# Designing a nanobody against limonene-1,2-epoxide hydrolase

The target is limonene-1,2-epoxide hydrolase from Pseudonocardiaceae.

Target sequence: MARQFGLLHRLYTECEVEITNIATNGEVVLTERFDVIRRGNWSARFWVCGTFVVRGGRVVLWRDYYDQAAFLGSCLAGVGRVAVAGVRGKR

Starting nanobody, numbered sequentially along the chain: QVQLQESGGGLVQPGGSLRLSCAASGSIKNFLFTGWYRQPPGKQREWVATIFLDGVTHYADSVKGRFAISRDNAKNTVYLQMNDLKPEDTAVYYCNALYGYKGSWGQGTQVTVSS

All structures and outcomes described here are model predictions, not experimental results.

## Round 1: N30Q and F52D

Together, N30Q in the binder's CDR1 and F52D in CDR2 rank lower than the starting design, which remains the reference, the best design so far. The first substitution lengthens an amide side chain, and the second trades an aromatic ring for a negative charge. Neither design docks convincingly, so there are no reliable contacts to compare.

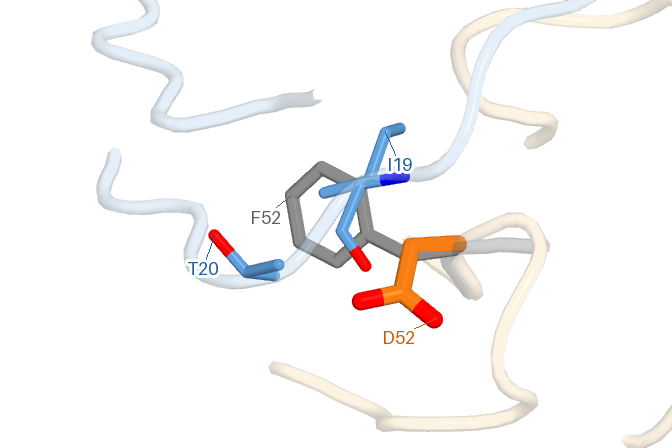
F52D near target Ile19 and Thr20, with the old binder laid onto the new pose; old side chains are gray, new ones orange and target residues blue. These views use one predicted model apiece and draw its polar contacts as dashes; only those that persist from model to model count as bonds in the text.

## Round 2: T50R and F52M

The CDR2 substitutions T50R and F52M are jointly predicted to be deleterious. Arginine adds length and positive charge, while methionine offers a flexible hydrophobic chain in place of a rigid ring. The pose stays uncertain, and the two effects cannot be separated.

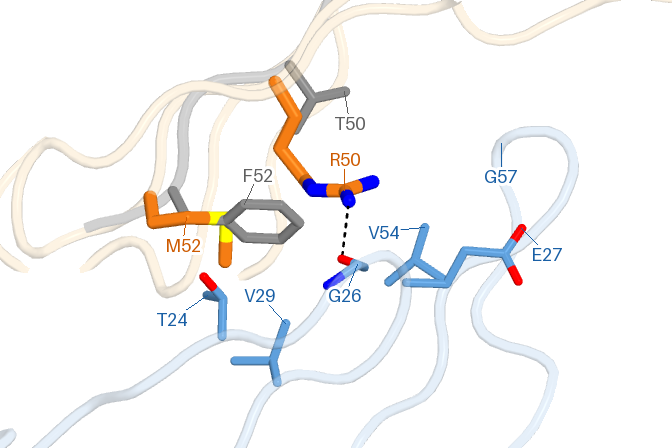
T50R and F52M with target Thr24, Glu27, Val29 and Val54.

## Round 3: L32R and F52L

Combining L32R in CDR1 with F52L in CDR2 is predicted to impair binding, again without a dependable pose. Every replacement of binder Phe52 so far has come with a second substitution, so these losses only hint that its ring matters.

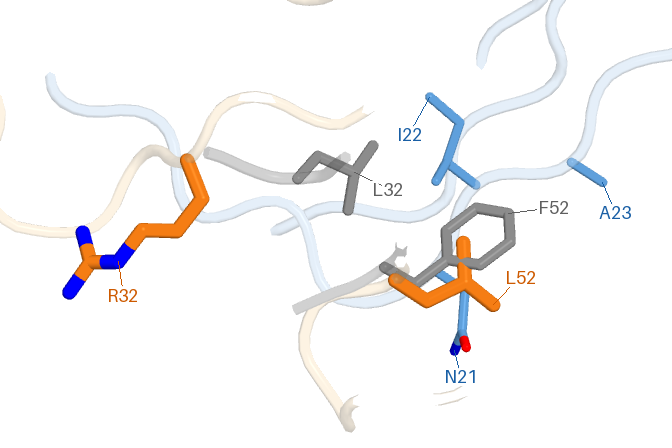
L32R and F52L near target Asn21, Ile22 and Ala23, with the old binder laid onto the new pose.

## Round 4: V56Y and L98V

With V56Y in CDR2 and L98V in CDR3, the design ranks lower. One side chain grows into an aromatic ring and the other shortens, but the binder still has no settled placement that could explain the result.

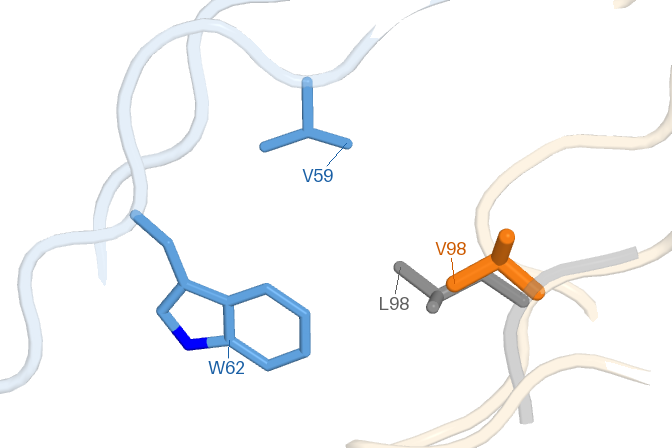
L98V with target Val59 and Trp62.

## Round 5: L32E and L98E

L32E in CDR1 and L98E in CDR3 are together predicted to be harmful. Two hydrophobic side chains become carboxylates, which are generally costly to bury without a partner. That explanation is tentative, since docking remains unresolved.

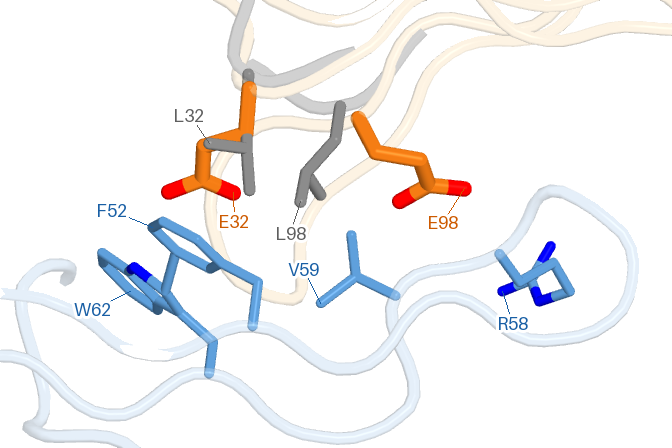
L32E and L98E near target Phe52, Arg58, Val59 and Trp62, with the old binder laid onto the new pose.

## Round 6: F33Y and G103E

The pairing of F33Y in CDR1 with G103E in CDR3 is predicted to improve binding, and this design becomes the reference. A credible pose now emerges, in which binder Tyr33 rests against target Val59 and binder Glu103 grazes target Gly57.

Tyrosine keeps a ring suited to the hydrophobic valine and adds a hydroxyl capable of hydrogen bonding. Glutamate adds charge and restricts a backbone that glycine leaves flexible. Either could help settle the pose, so the credit belongs to the pair.

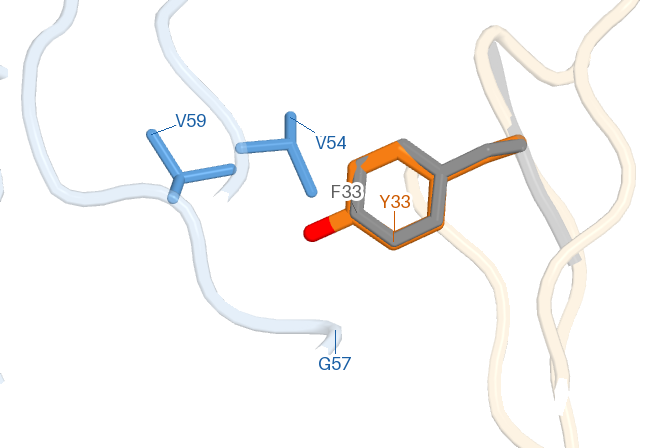
F33Y with target Val54, Gly57 and Val59.

## Round 7: Y99W

Y99W, in CDR3, is predicted to be neutral and is not kept. Binder Tyr99 hydrogen-bonds to the backbone of target Val17, whereas tryptophan makes no persistent contact. Binder Tyr101 picks up packing against that same valine, which may offset the loss.

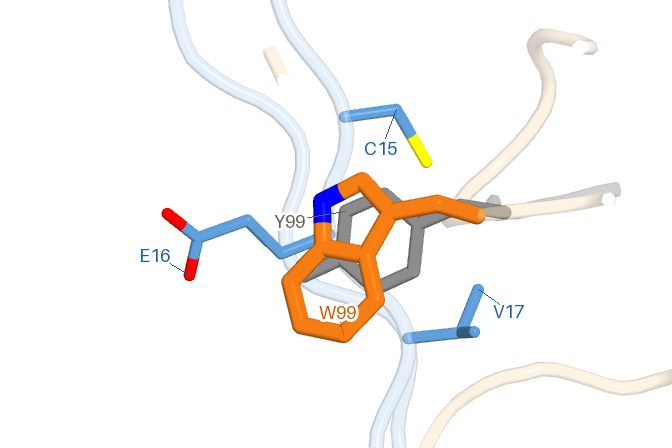
Y99W with target Cys15, Glu16 and Val17.

## Round 8: D54Y and H58R

Making D54Y and H58R in CDR2 is predicted to diminish binding. In the reference, binder Asp54 lies against target Ile22 and hydrogen-bonds to both the side chain and the backbone of target Thr24. Binder His58 only brushes target Gly26.

The variant no longer docks reliably. A bulky tyrosine probably cannot reproduce the close polar fit of aspartate, although the arginine may share the blame.

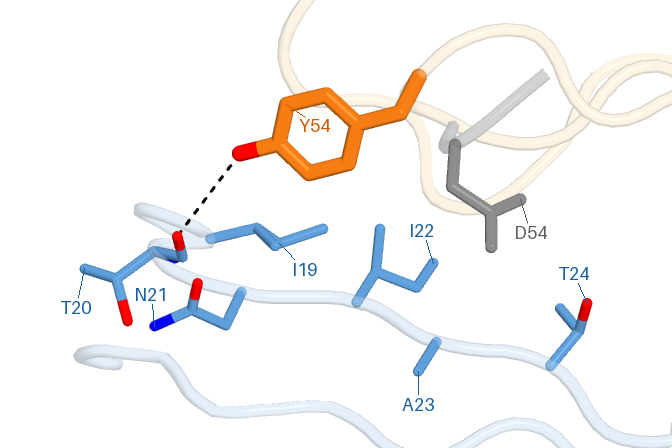
D54Y beside the target segment from Ile19 to Thr24.

## Round 9: Y101I

On its own, Y101I in CDR3 is predicted to be deleterious. Binder Tyr101 packs against target Tyr12, Cys15, Asp35 and Trp62 and also hydrogen-bonds to Asp35. With isoleucine, the pose becomes uncertain.

This site mixes aromatic surfaces with an acid, and tyrosine can serve both. Isoleucine is hydrophobic too, but its lack of a flat ring and a hydroxyl probably makes it a poor match.

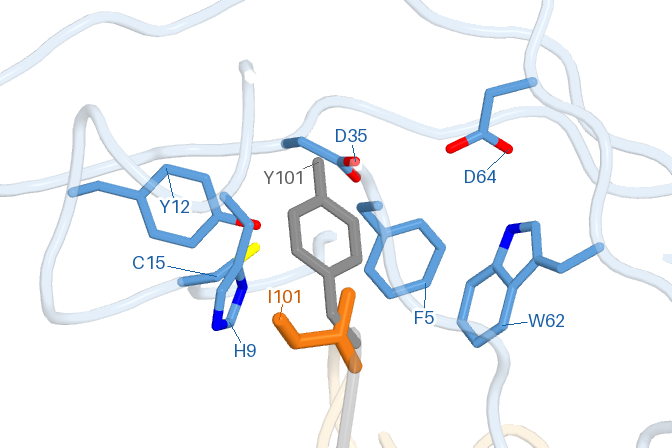
Y101I with target Tyr12, Cys15, Asp35 and Trp62.

## Round 10: F52H and Y101L

The design carrying F52H in CDR2 and Y101L in CDR3 ranks lower and has no well-defined pose. Binder Phe52 normally covers target Thr24, Val29 and Val54, a largely nonpolar patch that may suit the smaller, more polar histidine less well. Leucine at binder position 101 lacks the ring and hydroxyl, just as isoleucine does. That alone could account for the drop, leaving the effect of F52H unknown.

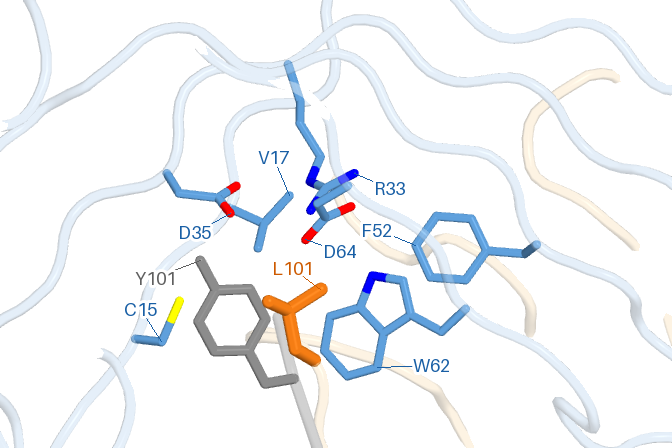
Y101L with target Cys15, Asp35, Phe52 and Trp62.

## Round 11: L53I

L53I, in CDR2, is predicted to impair binding. Binder Leu53 sits against target Ile19 and Ile22, and with isoleucine the model loses confidence in the pose. The two side chains have the same size, but isoleucine branches next to the backbone. That branch may crowd the target or restrict the shape of the loop.

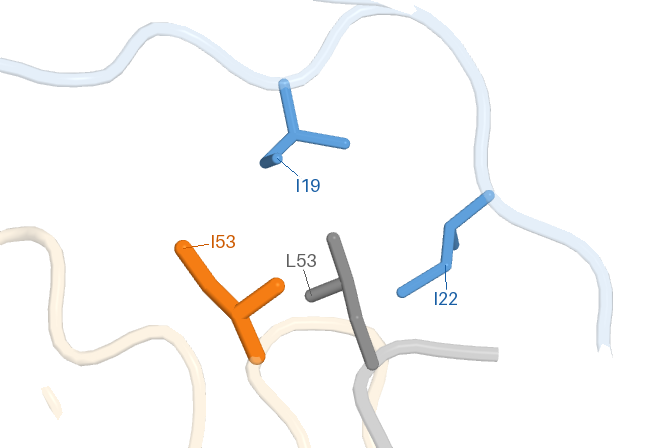
L53I with target Ile19 and Ile22.

## Round 12: G100V

The CDR3 substitution G100V is predicted to be harmful. Binder Gly100 only skims target Val17 and Trp62, while valine packs against target Cys15 and Val17. Binder Tyr37 also gains contact with target Arg58, and binder Tyr101 with target Phe5.

These added contacts do not explain the lower rank. One possibility is that the loop needs a backbone conformation that glycine adopts easily and valine does not.

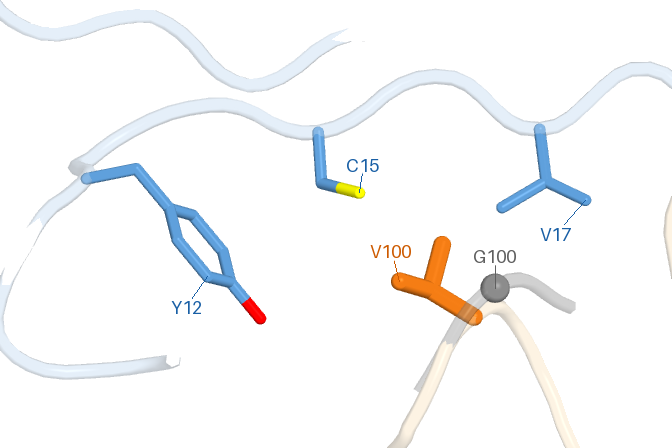
G100V with target Tyr12, Cys15 and Val17.

## Round 13: Y99F

Y99F is predicted to be harmless, but it brings no gain and the reference stands. The hydrogen bond from this CDR3 position to the backbone of target Val17 disappears, and phenylalanine leans on target Glu16. Taken with Y99W, this suggests that the bond is dispensable, at least when an aromatic ring remains.

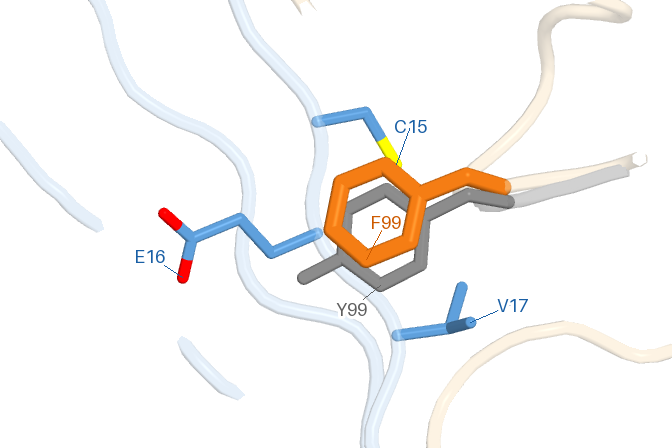
Y99F with target Cys15, Glu16 and Val17.

## Round 14: L98F

L98F, in CDR3, is predicted to boost binding and is carried forward into the reference. Binder Leu98 hardly reaches target Phe52, Val59 and Trp62, whereas phenylalanine packs against all three. The larger ring appears to fill space on this hydrophobic, aromatic patch of the target's sheet.

Binder Tyr33 benefits too, adding packing against target Val54 and Gly57 and a hydrogen bond to the backbone of target Val59. A better fit in one loop may therefore help seat another.

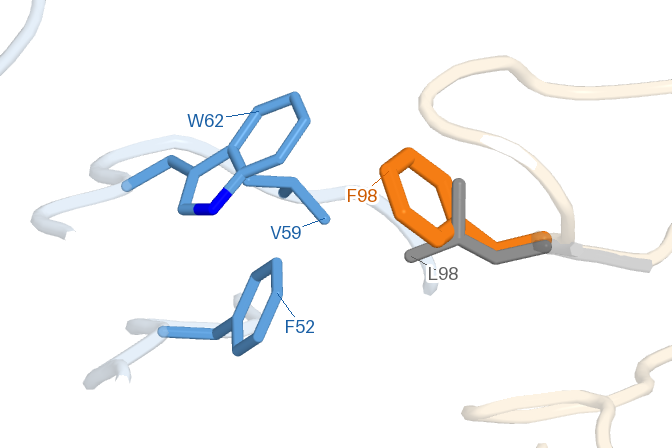
L98F with target Phe52, Val59 and Trp62.

## Round 15: Y99K

With Y99K in CDR3, the design ranks lower. Binder Tyr99 now both packs against target Val17 and hydrogen-bonds to its backbone, while lysine holds no lasting contact. Binder Tyr101 gains a hydrogen bond to target Arg33 but leaves target Tyr12.

Tryptophan at binder position 99 also loses contact, yet is predicted to be neutral in the earlier reference. The cost here may thus come from putting a flexible, charged chain in place of a ring, or from the shift of binder Tyr101.

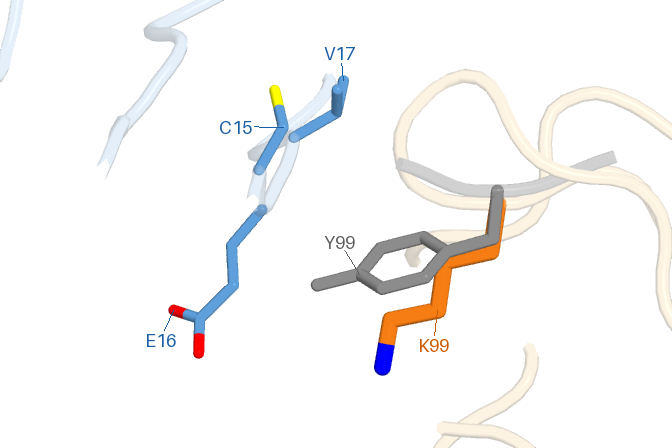
Y99K with target Cys15, Glu16 and Val17.

## Round 16: L53G

L53G, in CDR2, is predicted to be beneficial, and the variant becomes the reference. The packing of binder Leu53 against target Ile19 and Ile22 gives way to a slight touch on Ile22. Elsewhere, binder Asn30 gains contact with target Glu18, binder Asp54 gains target Ala23, and binder Leu32 moves from target Ile19 to Val29.

Removing the side chain seems to let its neighbors settle more favorably. This fits the L53I result if the position needs room or backbone freedom, which glycine provides and isoleucine restricts.

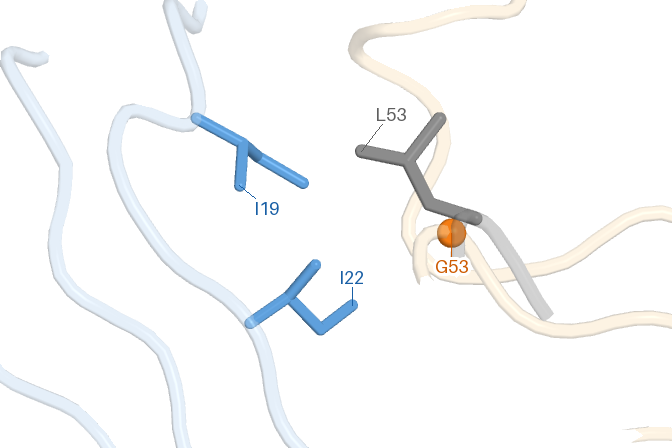
L53G with target Ile19 and Ile22.

## Round 17: Y33W

The CDR1 substitution Y33W is predicted to diminish binding. Binder Tyr33 packs against target Val54, Gly57 and Val59 and hydrogen-bonds to the backbones of the last two. Tryptophan keeps the valine contacts and reaches target Phe52, but loses both bonds.

Binder Tyr37, in the framework, also loses its hydrogen bond to the backbone of target Gly56, and binder Leu32 shifts from target Val29 to Ile19 and Thr31. Extra hydrophobic surface apparently cannot replace tyrosine's polar fit to this loop.

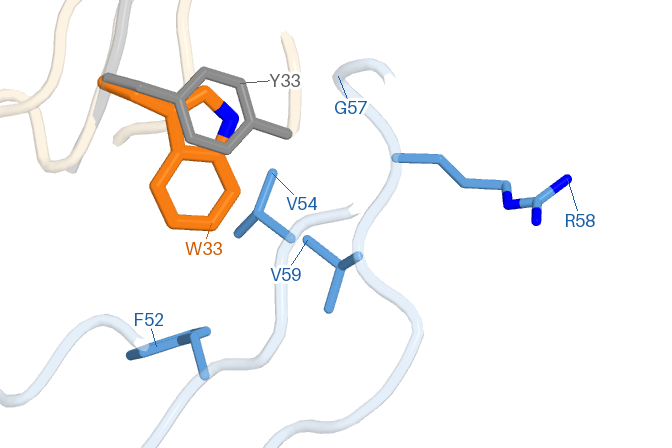
Y33W with target Phe52, Val54, Gly57 and Val59.

## Round 18: F98V

F98V, in CDR3, is predicted to impair binding severely. Where binder Phe98 engages target Phe52, Val59 and Trp62, valine maintains no contact. Binder Leu32 exchanges target Val29 for Ile19 and Trp62, while binder Asn30 loses target Glu18 and binder Tyr33 loses its packing on target Gly57.

Valine falls short, leucine just reaches and phenylalanine packs fully. This progression suggests that filling the patch supports the surrounding interface as well.

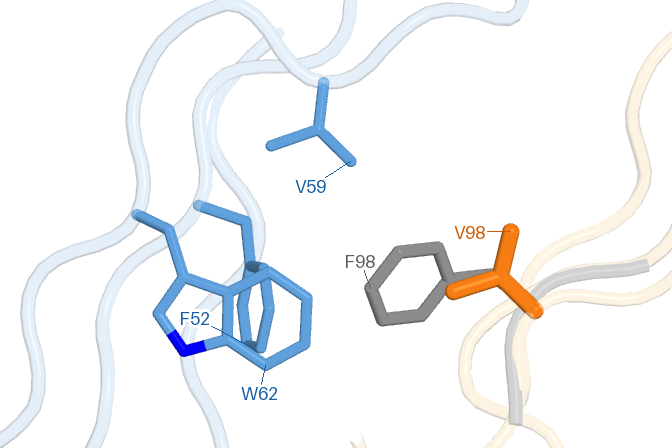
F98V with target Phe52, Val59 and Trp62.

## Round 19: N30D

N30D, in CDR1, is predicted to be neutral and is not adopted. Like asparagine, the similarly shaped aspartate packs against target Val17 and Glu18 and hydrogen-bonds to the backbone of target Ile19. Binder Tyr101 trades target Tyr12 for packing and a hydrogen bond with target Asp64, and binder Phe98 loses target Trp62. These changes may roughly cancel.

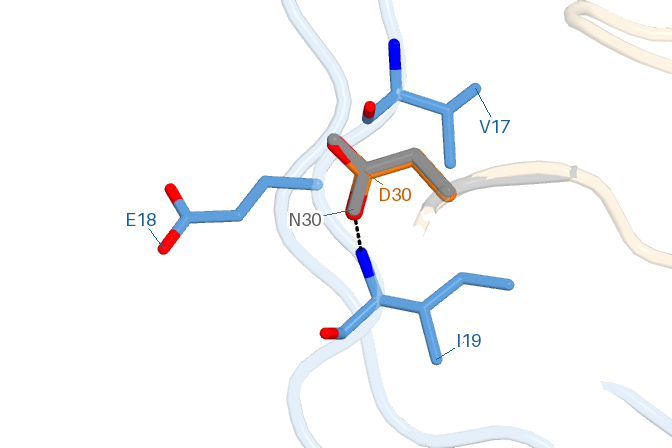
N30D with target Val17, Glu18 and Ile19.

## The final design

The best design is the one from round 16, which carries F33Y, L53G, L98F and G103E. It ranks far higher than the start, and its interface is predicted with confidence.

Final sequence: QVQLQESGGGLVQPGGSLRLSCAASGSIKNFLYTGWYRQPPGKQREWVATIFGDGVTHYADSVKGRFAISRDNAKNTVYLQMNDLKPEDTAVYYCNAFYGYKESWGQGTQVTVSS

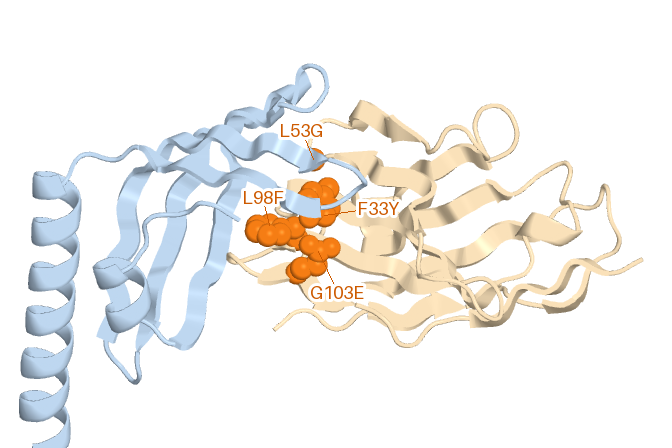
The whole final complex, with the target pale blue, the binder pale orange and side chains that differ from the start as orange spheres.

## What this target wants from a binder

The predictions favor aromatic side chains matched to specific sites. Binder position 98 is best served by phenylalanine, covering target Phe52, Val59 and Trp62. Positions 33 and 101 favor tyrosine, which both packs and hydrogen-bonds: Tyr33 to the backbone of target Gly57 and Val59, and Tyr101 to target Asp35. Position 99 accepts any of the aromatic residues tried.

In CDR2, the modelled interface uses binder Phe52 on target Thr24, Val29 and Val54, and binder Asp54 for hydrogen bonds to target Thr24. Binder Glu103 forms a salt bridge with target Arg58. None of these three is tested alone, so their individual value is less certain. Binder Asn30, where aspartate also serves, bonds to the backbone of target Ile19, while framework Tyr37 and Trp47 meet the target's loop around Gly56 and Gly57.

Glycine is favored at binder positions 53 and 100, probably for room or flexibility. The predictions argue against side chains that branch next to the backbone at those two positions, small ones at 98, aliphatic ones at 101, lysine at 99 and tryptophan at 33.